Substitutions in an antibody Fv designed against a BrnT family toxin

The target was a bacterial toxin of the BrnT family, whose members belong to toxin–antitoxin systems. The site covered by the antibody Fv was a largely hydrophobic face formed by strands and adjoining loops, together with a helix near the target's C terminus.

Target sequence: MKIEFDSNKSEKNSQERGLPFDNVKAFDWQTAVIIPDVRFDYPEPRLTATGFIDERLYVICFTLIAQGISVISFRKANKREVKKYEQQKSFSR

Starting Fv sequence: VH: EVQLVQSGAEVKKPGSSVKVSCKASGGTIFFNYYSWVRQAPGQGLEWMGGILIIFNIYNYAQKFQGRVTITADESTSTAYMELSSLRSEDTAVYYCARQIFENREYGPSWGQGTLVTVSS VL: NFMLTQPHSVSESPGKTVTISCTRSSGRDIDDEVYWYQQRPGSAPTTVIYRNDKRPSGVPDRFSGSIDSSSNSASLTISGLKTEDEADYYCQSSYFFFKYLVFGGGTKLTVL

A model of the two together, with the target as the first chain:
């Protein structure tokens, strides 16, 4: 899967959060929760994925491109998002 | 709208395997979520598993874990479901259902169904 | 895991309104979306409601869907019943956003 992003946004995110967008390549898609972002009528469909890199949950906002994704934002999951993810995993069992 | 055409009916012996195909007309399947759903005679719909090709995500219902394999061939726009170690209770109509993952302005489309009969 | 419970059968006269319920066995996840399928005898299912309350193109506006969070249920309502509406109806929900699908047991609608 191809992963594209704006290099300036990635550099800014790296400086402010310690999270270069290139780290998304280690994201575990198999166990991620992926939902459409319908909060606004975006020009292109946006999606949000909550999933693990190593032992920690992250949130990726992205759009689809021909052979992969274009990363819009990348951050650690907050407490509410972690709790919600854990509730969904409990129901999957 | 995408049409889904499934492979023809099959008669199988217990202990064998069956592989059902689901060919999509028009466009790529890379962004699609495919589900496989079966219906035994006189029974309701039973979800077997699904695939989201772009992220290489494969999910199987617990009941079928270890017996079902769902695959796709993007070059032929075809999804597959293989069920192994067939039993008489696996006699059912097998459906594929497809939803465009990135644009949920449409409900799922359904294939015409494939009858698989398992008889001794 | 959760289950979706539907009445086994419902019946009503032509021109009247019927409502088919779909109740989740445990607390409803607010991110769940409900789909409704119609299946006529000998045919594949077709989608009549997607994402709780939306109709695909070609589905008559007398079909409507709704959610009641307080009762942890969804409903399919068919007004102006026609004999051609006689079919089996299934609700479907999911968890982990389409990763794992759950179907209701189905409801046979008879139009008398």
């Amino acid at each position: 899967m191809k992963i594209e992003f704006d290099s300036n946004k990635s550099e800014k995110n790296s400086q402010e959060r310690g999270l270069p967008f290139d780290n998304v390549k280690a994201f575990d898609w198999q166990t991620a929760v992926i939902i459409p972002d319908v909060r606004f009528d975006y020009p292109e469909p946006r999606l949000t994925a909550t999933g693990f890199i190593d032992e920690r949950l992250y949130v990726i906002c992205f759009t689809l491109i021909a052979q992969g994704i274009s990363v819009i934002s990348f951050r650690k999951a907050n407490k509410r998002e972690v709790k919600k993810y854990e509730q969904q995993k409990s129901f999957s069992r | 709208e995408v049409q889904l055409v499934q492979s023809g009916a099959e008669v199988k012996k217990p202990g064998s395997s069956v592989k059902v195909s689901c060919k999509a007309s028009g466009g790529t399947i890379f962004f699609n979520y495919y589900s496989w759903v079966r219906q035994a005679p006189g029974q309701g719909l039973e979800w077997m598993g699904g695939i989201l090709i772009i992220f290489n995500i494969y999910n199987y219902a617990q009941k079928f874990q270890g017996r079902v394999t769902i695959t796709a061939d993007e070059s032929t726009s075809t999804a597959y479901m293989e069920l192994s170690s067939l039993r008489s209770e696996d006699t059912a109509v097998y459906y594929c259902a497809r939803q465009i993952f990135e644009n949920r302005e449409y409900g799922p489309s359904w294939g015409q169904g494939t009858l698989v009969t398992v008889s001794s | 895991n959760f289950m979706l419970t539907q009445p086994h059968s419902v019946s009503e006269s032509p021109g009247k309104t019927v409502t088919i319920s779909c109740t989740r066995s445990s607390g409803r996840d607010i991110d769940d979306e409900v789909y409704w399928y119609q299946q006529r005898p000998g045919s594949a299912p077709t989608t009549v409601i997607y994402r709780n309350d939306k109709r695909p193109s070609g589905v008559p506006d007398r079909f409507s869907g709704s959610i009641d969070s307080s009762s942890n249920s969804a409903s399919l309502t068919i007004s102006g019943l026609k004999t051609e509406d006689e079919a089996d109806y299934y609700c479907q929900s999911s968890y982990f956003f389409f990763k794992y699908l759950v179907f209701g047991g189905g409801t046979k609608l008879t139009v008398l």

All structures and changes in binding described here were predicted by computation, and none was observed experimentally. Numbering is sequential along each chain and follows no antibody scheme. Binder residues are labelled heavy or light, and unlabelled residues belong to the target. Each round was built on and compared with the template, the best design up to that point.

Round 1 made heavy Phe55→Pro in CDR-H2, where the phenylalanine lay against Met1, Trp29, Ile34, Phe62 and Ile69. The variant came out far behind in the prediction and was dropped. Proline kept the first three contacts but did not reach Phe62 or Ile69. It probably left this hydrophobic pocket partly empty, and its rigid backbone may also have strained the loop.

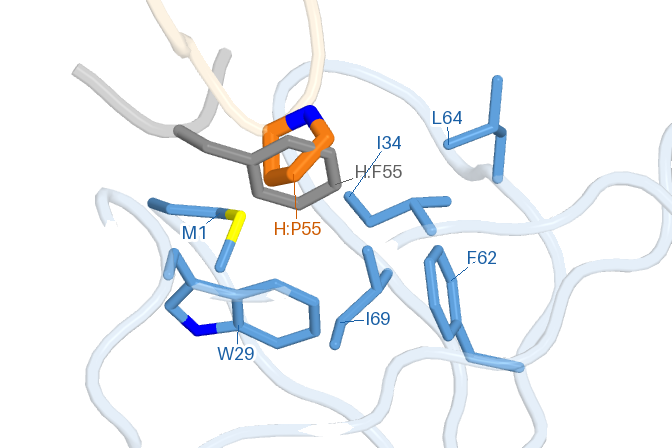
Heavy Phe55→Pro, with the old side chain in gray, the new one in orange, and target residues including Trp29, Phe62 and Ile69 in blue. The close-ups each come from a single predicted structure, whose polar contacts are dashed; the text counts only contacts that most of the models share.

Round 2 tested light Tyr95→Glu in CDR-L3, replacing a ring that rested on Phe91 and Ser92. The prediction put it about level, and the template was kept. Glutamate touched only Phe91, while light Phe2 gained contact with Phe91 and light Phe97 with Leu47, which may have offset the loss.

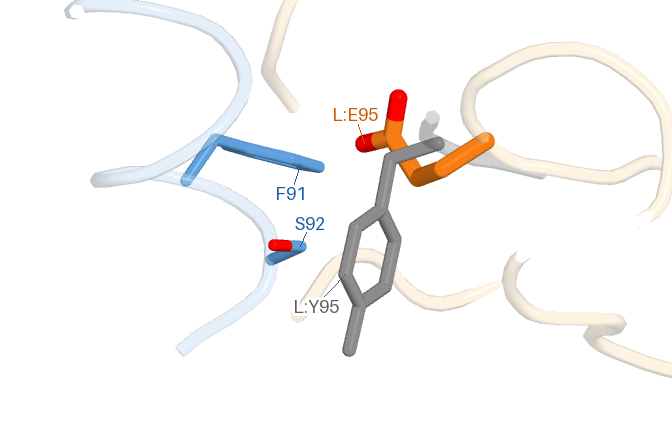
Light Tyr95→Glu beside target Phe91 and Ser92.

In round 3, heavy Ile54→Trp + light Tyr95→Gln altered one residue touching Met1 and Gly68 and another touching Phe91 and Ser92. The pair fell far behind in the prediction. The Fv could not be placed reliably on the target, so no new contacts could be read. Tryptophan may have been too bulky beside Gly68, but neither substitution was tested alone.

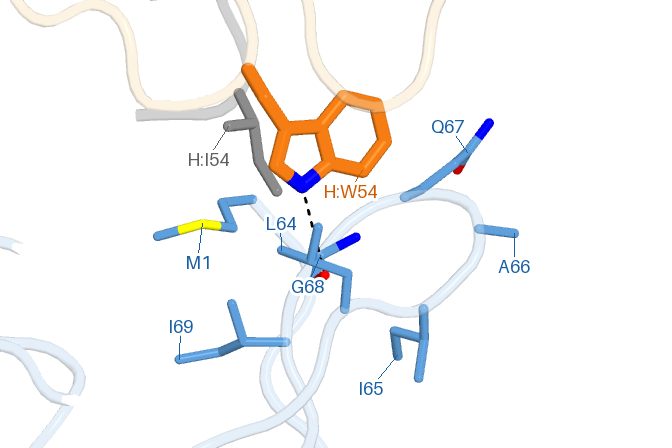
Heavy Ile54→Trp with target Met1 and the stretch from Leu64 to Ile69.

Round 4 combined heavy Phe30→Tyr + heavy Phe55→Asn, changing the CDR-H1 contact with Gln67 and the ring in the Trp29 pocket. This variant also came out far behind in the prediction, with no dependable binding geometry. A small polar amide is a poor match for hydrophobic surroundings, an explanation consistent with round 1, although the tyrosine may have contributed.

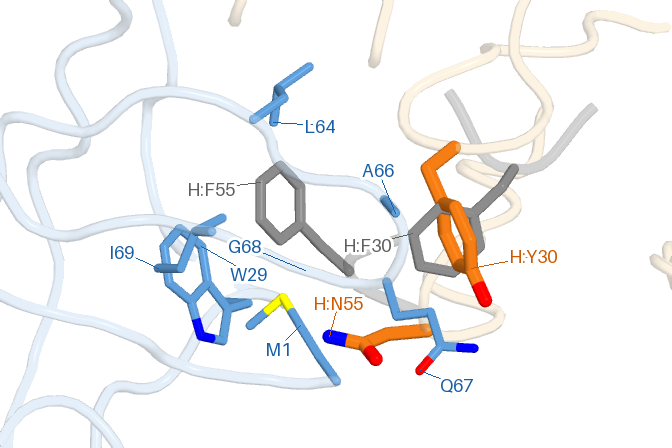
Heavy Phe30→Tyr + heavy Phe55→Asn, laid onto the earlier design's pose, near target Trp29, Gln67 and Ile69.

Round 5 introduced heavy Phe31→His at a CDR-H1 position that leaned on Leu64. It came out ahead in the prediction and became the template. Histidine retained Leu64, added Ala66 and formed a hydrogen bond to the backbone of Ile65. Further hydrogen bonds appeared from heavy Asn59 to Gln30, from the backbone of light Phe96 to Gln88, and from light Lys99 to the backbone of Trp29. A ring able both to pack and to hydrogen-bond probably suited the exposed backbone of this target loop.

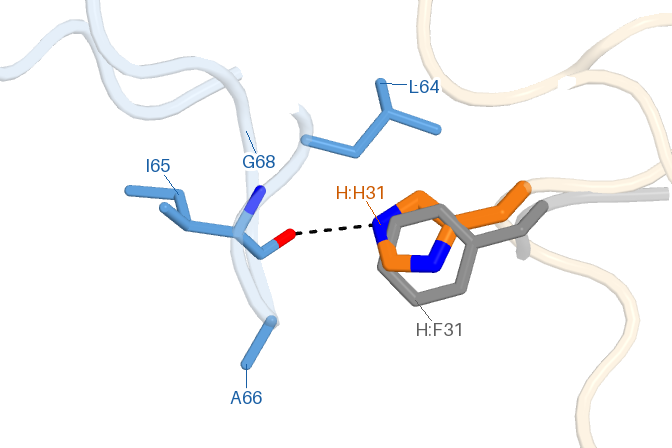
Heavy Phe31→His next to target Leu64, Ile65 and Ala66.

Round 6 made heavy Ile54→His + heavy Phe55→Tyr, at the neighbouring residues that covered Gly68, Met1 and the Trp29 pocket. The prediction placed the variant far behind the new template. Histidine only grazed Met1, and tyrosine kept Met1 and Trp29 but lost Ile34, Phe62 and Ile69. CDR-H3 also lost contacts with Ile34 and Leu64, and light Lys99 came near the like-charged Lys89. The pocket may tolerate polar groups poorly even on a ring, though the two substitutions were not separated.

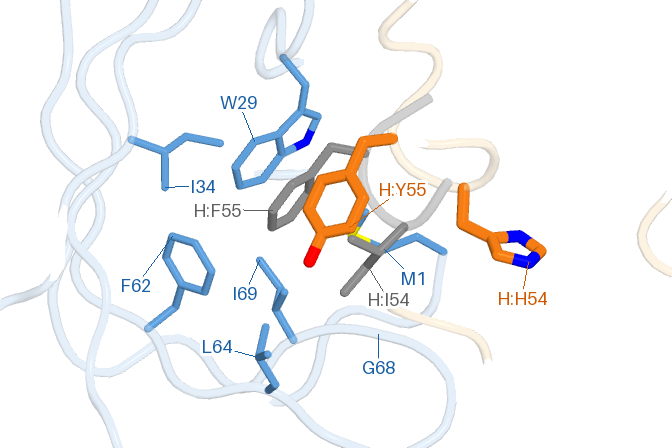
Heavy Ile54→His + heavy Phe55→Tyr among target Met1, Trp29, Ile34, Phe62 and Ile69.

In round 7, light Phe96→Met replaced a CDR-L3 residue that touched Val33, Tyr85, Gln88 and Lys89 and bonded to Gln88 through its backbone. The two designs were about even in the prediction, and phenylalanine stayed. Methionine lost Tyr85 and the hydrogen bond, and the backbone bond between light Asn1 and Phe91 also disappeared. A flexible hydrophobic chain covering the other three residues was apparently sufficient.

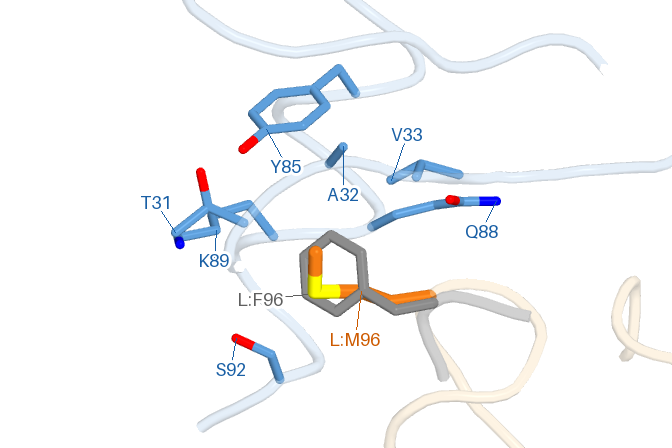
Light Phe96→Met with target Val33, Tyr85, Gln88 and Lys89.

Round 8 tested heavy Asn56→Tyr + heavy Tyr58→Glu + light Asp29→Pro. The asparagine had brushed Gln30, the tyrosine backbone had bonded to it, and the aspartate had brushed Gln88. The set came out behind in the prediction. Both heavy positions kept their contacts, but proline had no stable partner, and the hydrogen bonds from heavy Asn59 to Gln30 and light Phe96 to Gln88 were lost. The cost may therefore have come indirectly, through shifts in the loops.

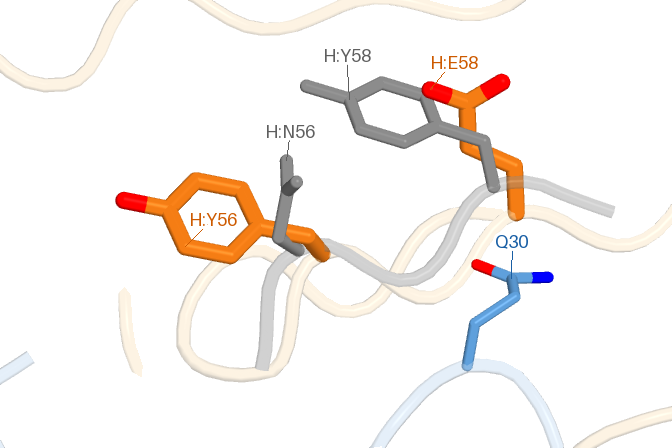
Heavy Asn56→Tyr + heavy Tyr58→Glu around target Gln30.

Round 9 made light Arg28→Thr in CDR-L1, where arginine had only marginal contact with Gln87. The prediction was essentially unchanged, and the substitution was not adopted. Threonine made an equally faint contact with Phe91, suggesting that this peripheral position contributed little with either side chain.

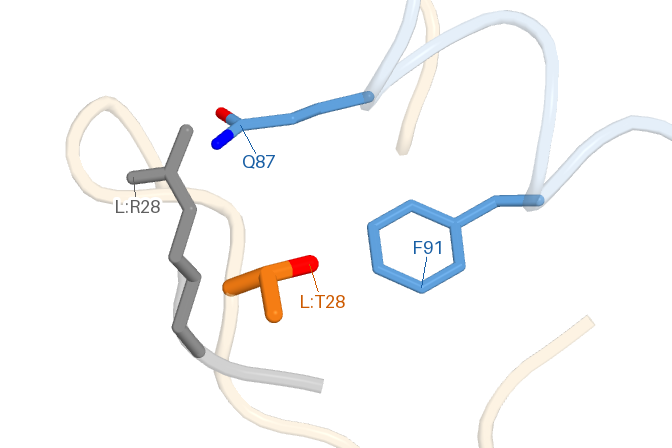
Light Arg28→Thr, with the old binder laid onto the new pose, near target Gln87 and Phe91.

Round 10 paired heavy Asn103→Gly + light Phe97→Tyr. The asparagine, in CDR-H3, had no lasting target contact, whereas the phenylalanine lay along Ile34, Ile35 and Pro36. The pair moved ahead in the prediction, and both substitutions entered the template. Glycine lightly touched Pro45, and tyrosine settled on Val33 and Ile35. Heavy Arg104 left Pro36 and formed a salt bridge with Asp41, while heavy Phe101 lost Ile34. Glycine may have freed the loop to make that salt bridge, but the gain could equally have involved the tyrosine.

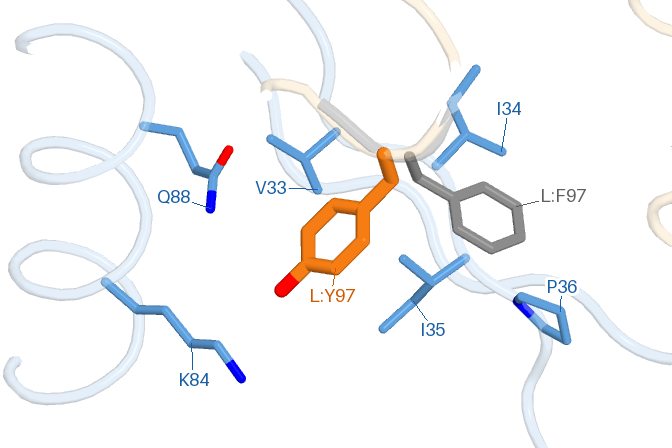
Light Phe97→Tyr along target Val33, Ile34, Ile35 and Pro36.

In round 11, heavy Tyr58→Ile + light Tyr95→Gln changed the residue whose backbone bonded to Gln30 and the ring on Phe91 and Ser92. The variant trailed the template in the prediction. Both new residues only skimmed those partners, heavy Asn59 lost its bond to Gln30, and light Phe96 lost Tyr85 and its bond to Gln88. The interface seemed to loosen in two places, with the share of each substitution unresolved.

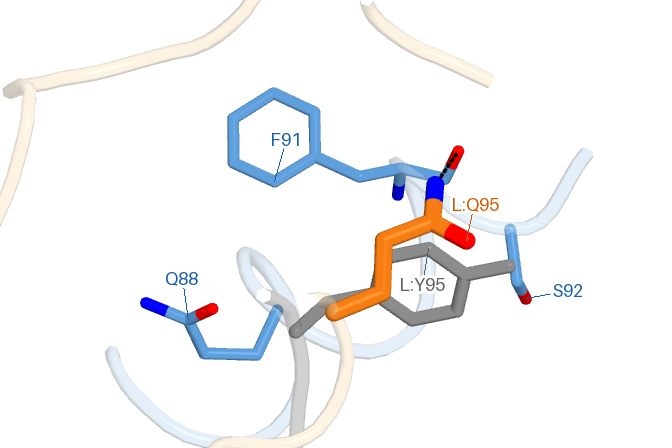
Light Tyr95→Gln beside target Gln88, Phe91 and Ser92.

Round 12 comprised light Asp31→Thr + light Arg51→Gln + light Tyr97→Phe. The first two residues had glancing contacts with Gln88 and Val38, respectively, and the tyrosine lay on Val33 and Ile35. This combination came out behind in the prediction. Neither threonine nor glutamine held a contact, phenylalanine returned to Ile34, Ile35 and Pro36, and light Arg28 gained Phe91. The result was compatible with a preference for tyrosine at light position 97, but the accompanying substitutions left that unproven.

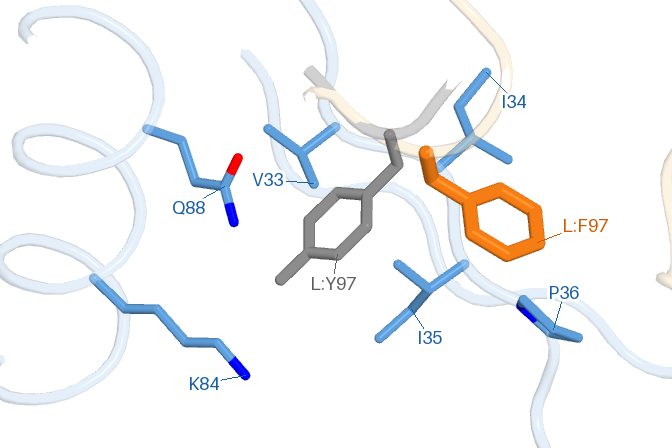
Light Tyr97→Phe with the target strand from Val33 to Pro36.

Round 13 shortened an acidic CDR-H3 side chain resting on Pro45, through heavy Glu102→Asp. It finished roughly level in the prediction, and the template stood. Aspartate kept Pro45, so either length appeared adequate. New contacts of heavy Phe101 with Ile34 and light Arg28 with Phe91 brought no evident advantage.

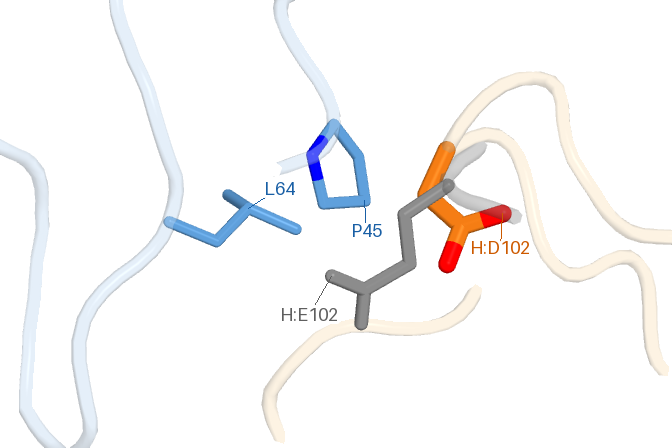
Heavy Glu102→Asp near target Pro45 and Leu64.

Round 14 made heavy Phe30→Thr + light Lys99→Thr. The phenylalanine had covered Gln67, and the lysine had donated hydrogen bonds to the backbone of Trp29, Gln30 and Ala32. In the prediction, the pair fell behind. Heavy Thr30 only grazed Ala66, light Thr99 had no consistent contact, and light Phe96 lost Tyr85 and its bond to Gln88, although heavy His31 gained a bond to the Ala66 backbone. Threonine was probably too short to reach the carbonyls that lysine engaged, and removal of the ring may have added to the cost.

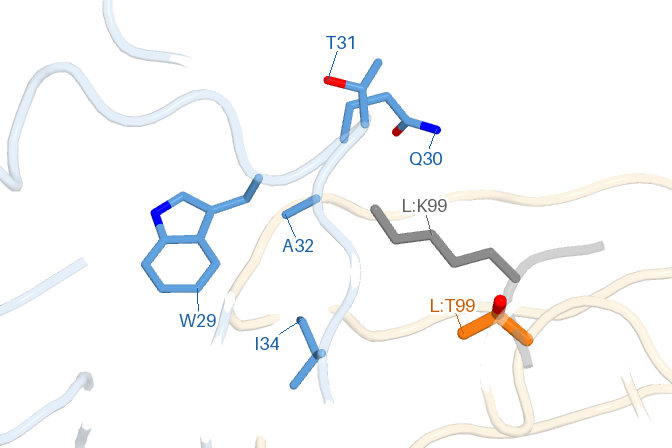
Light Lys99→Thr facing target Trp29, Gln30 and Ala32.

Round 15 tested light Asp31→Tyr, at a CDR-L1 residue that just reached Gln88. The prediction showed no clear difference, and aspartate was retained. Tyrosine found no regular partner on the target, which probably explains why its extra surface added nothing.

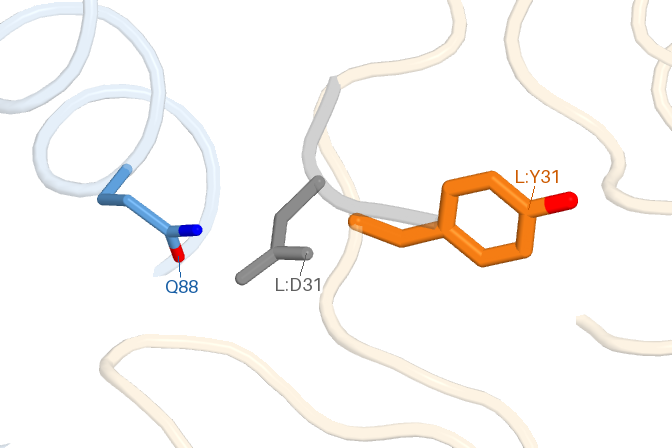
Light Asp31→Tyr and target Gln88.

Round 16 combined heavy Asn56→Asp + heavy Phe101→Ile + heavy Glu102→Asp, at residues that respectively brushed Gln30 and rested on Leu47 and Pro45. The variant came out ahead in the prediction, and all three substitutions were kept. Each new residue retained its predecessor's partner, and heavy Arg104 gained contact with Pro45. These small changes did not clearly explain the gain. Because heavy Glu102→Asp alone had been neutral, the benefit probably required at least one of the other two.

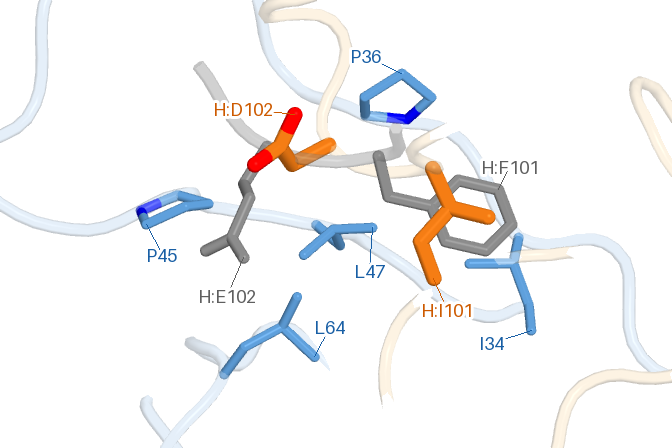
Heavy Phe101→Ile + heavy Glu102→Asp near target Ile34, Pro45 and Leu47.

The round 16 design was the best overall and came out far ahead of the starting Fv in the prediction, with a confidently modelled interface. It carried heavy Phe31→His + heavy Asn56→Asp + heavy Phe101→Ile + heavy Glu102→Asp + heavy Asn103→Gly + light Phe97→Tyr.

Final Fv sequence: VH: EVQLVQSGAEVKKPGSSVKVSCKASGGTIFHNYYSWVRQAPGQGLEWMGGILIIFDIYNYAQKFQGRVTITADESTSTAYMELSSLRSEDTAVYYCARQIIDGREYGPSWGQGTLVTVSS VL: NFMLTQPHSVSESPGKTVTISCTRSSGRDIDDEVYWYQQRPGSAPTTVIYRNDKRPSGVPDRFSGSIDSSSNSASLTISGLKTEDEADYYCQSSYFYFKYLVFGGGTKLTVL

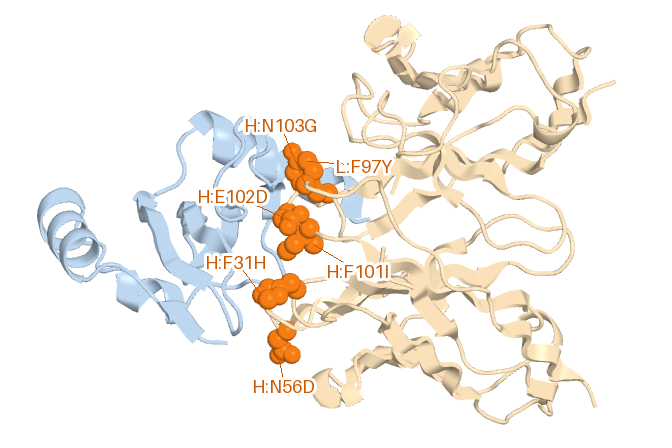
The whole final complex, with the target in pale blue, the binder in pale orange, and side chains that differ from the start as orange spheres.

Taken together, the predictions favored a hydrophobic anchor surrounded by hydrogen bonds to the target's loops. The anchor was heavy Phe55, reaching Met1, Trp29, Ile34, Phe62 and Ile69, with heavy Ile54 and heavy Ile57 nearby. At heavy position 31, histidine packed against Leu64 while bonding to the Ile65 backbone, and this was the only gain traced to a single substitution. The favored designs also kept a long hydrogen-bond donor, light Lys99, at the backbone of Trp29, Gln30 and Ala32, and held Gln30 through heavy Asn59 and the backbone of heavy Tyr58.

Aromatic residues at light positions 95 to 97 covered the Val33 strand and the C-terminal helix, although the predictions tolerated light Glu95 or light Met96. Light Tyr97 and the smaller CDR-H3 residues heavy Ile101, heavy Asp102 and heavy Gly103 were favored only as parts of combinations, as was heavy Asp56. Single substitutions at light positions 28 and 31 offered no predicted benefit. The predictions argued most strongly against proline at heavy position 55 and, from combined substitutions, against polar side chains there or bulky or polar rings at heavy position 54. They also disfavored combinations that shortened light Lys99 or disturbed the hydrogen bonds to Gln30.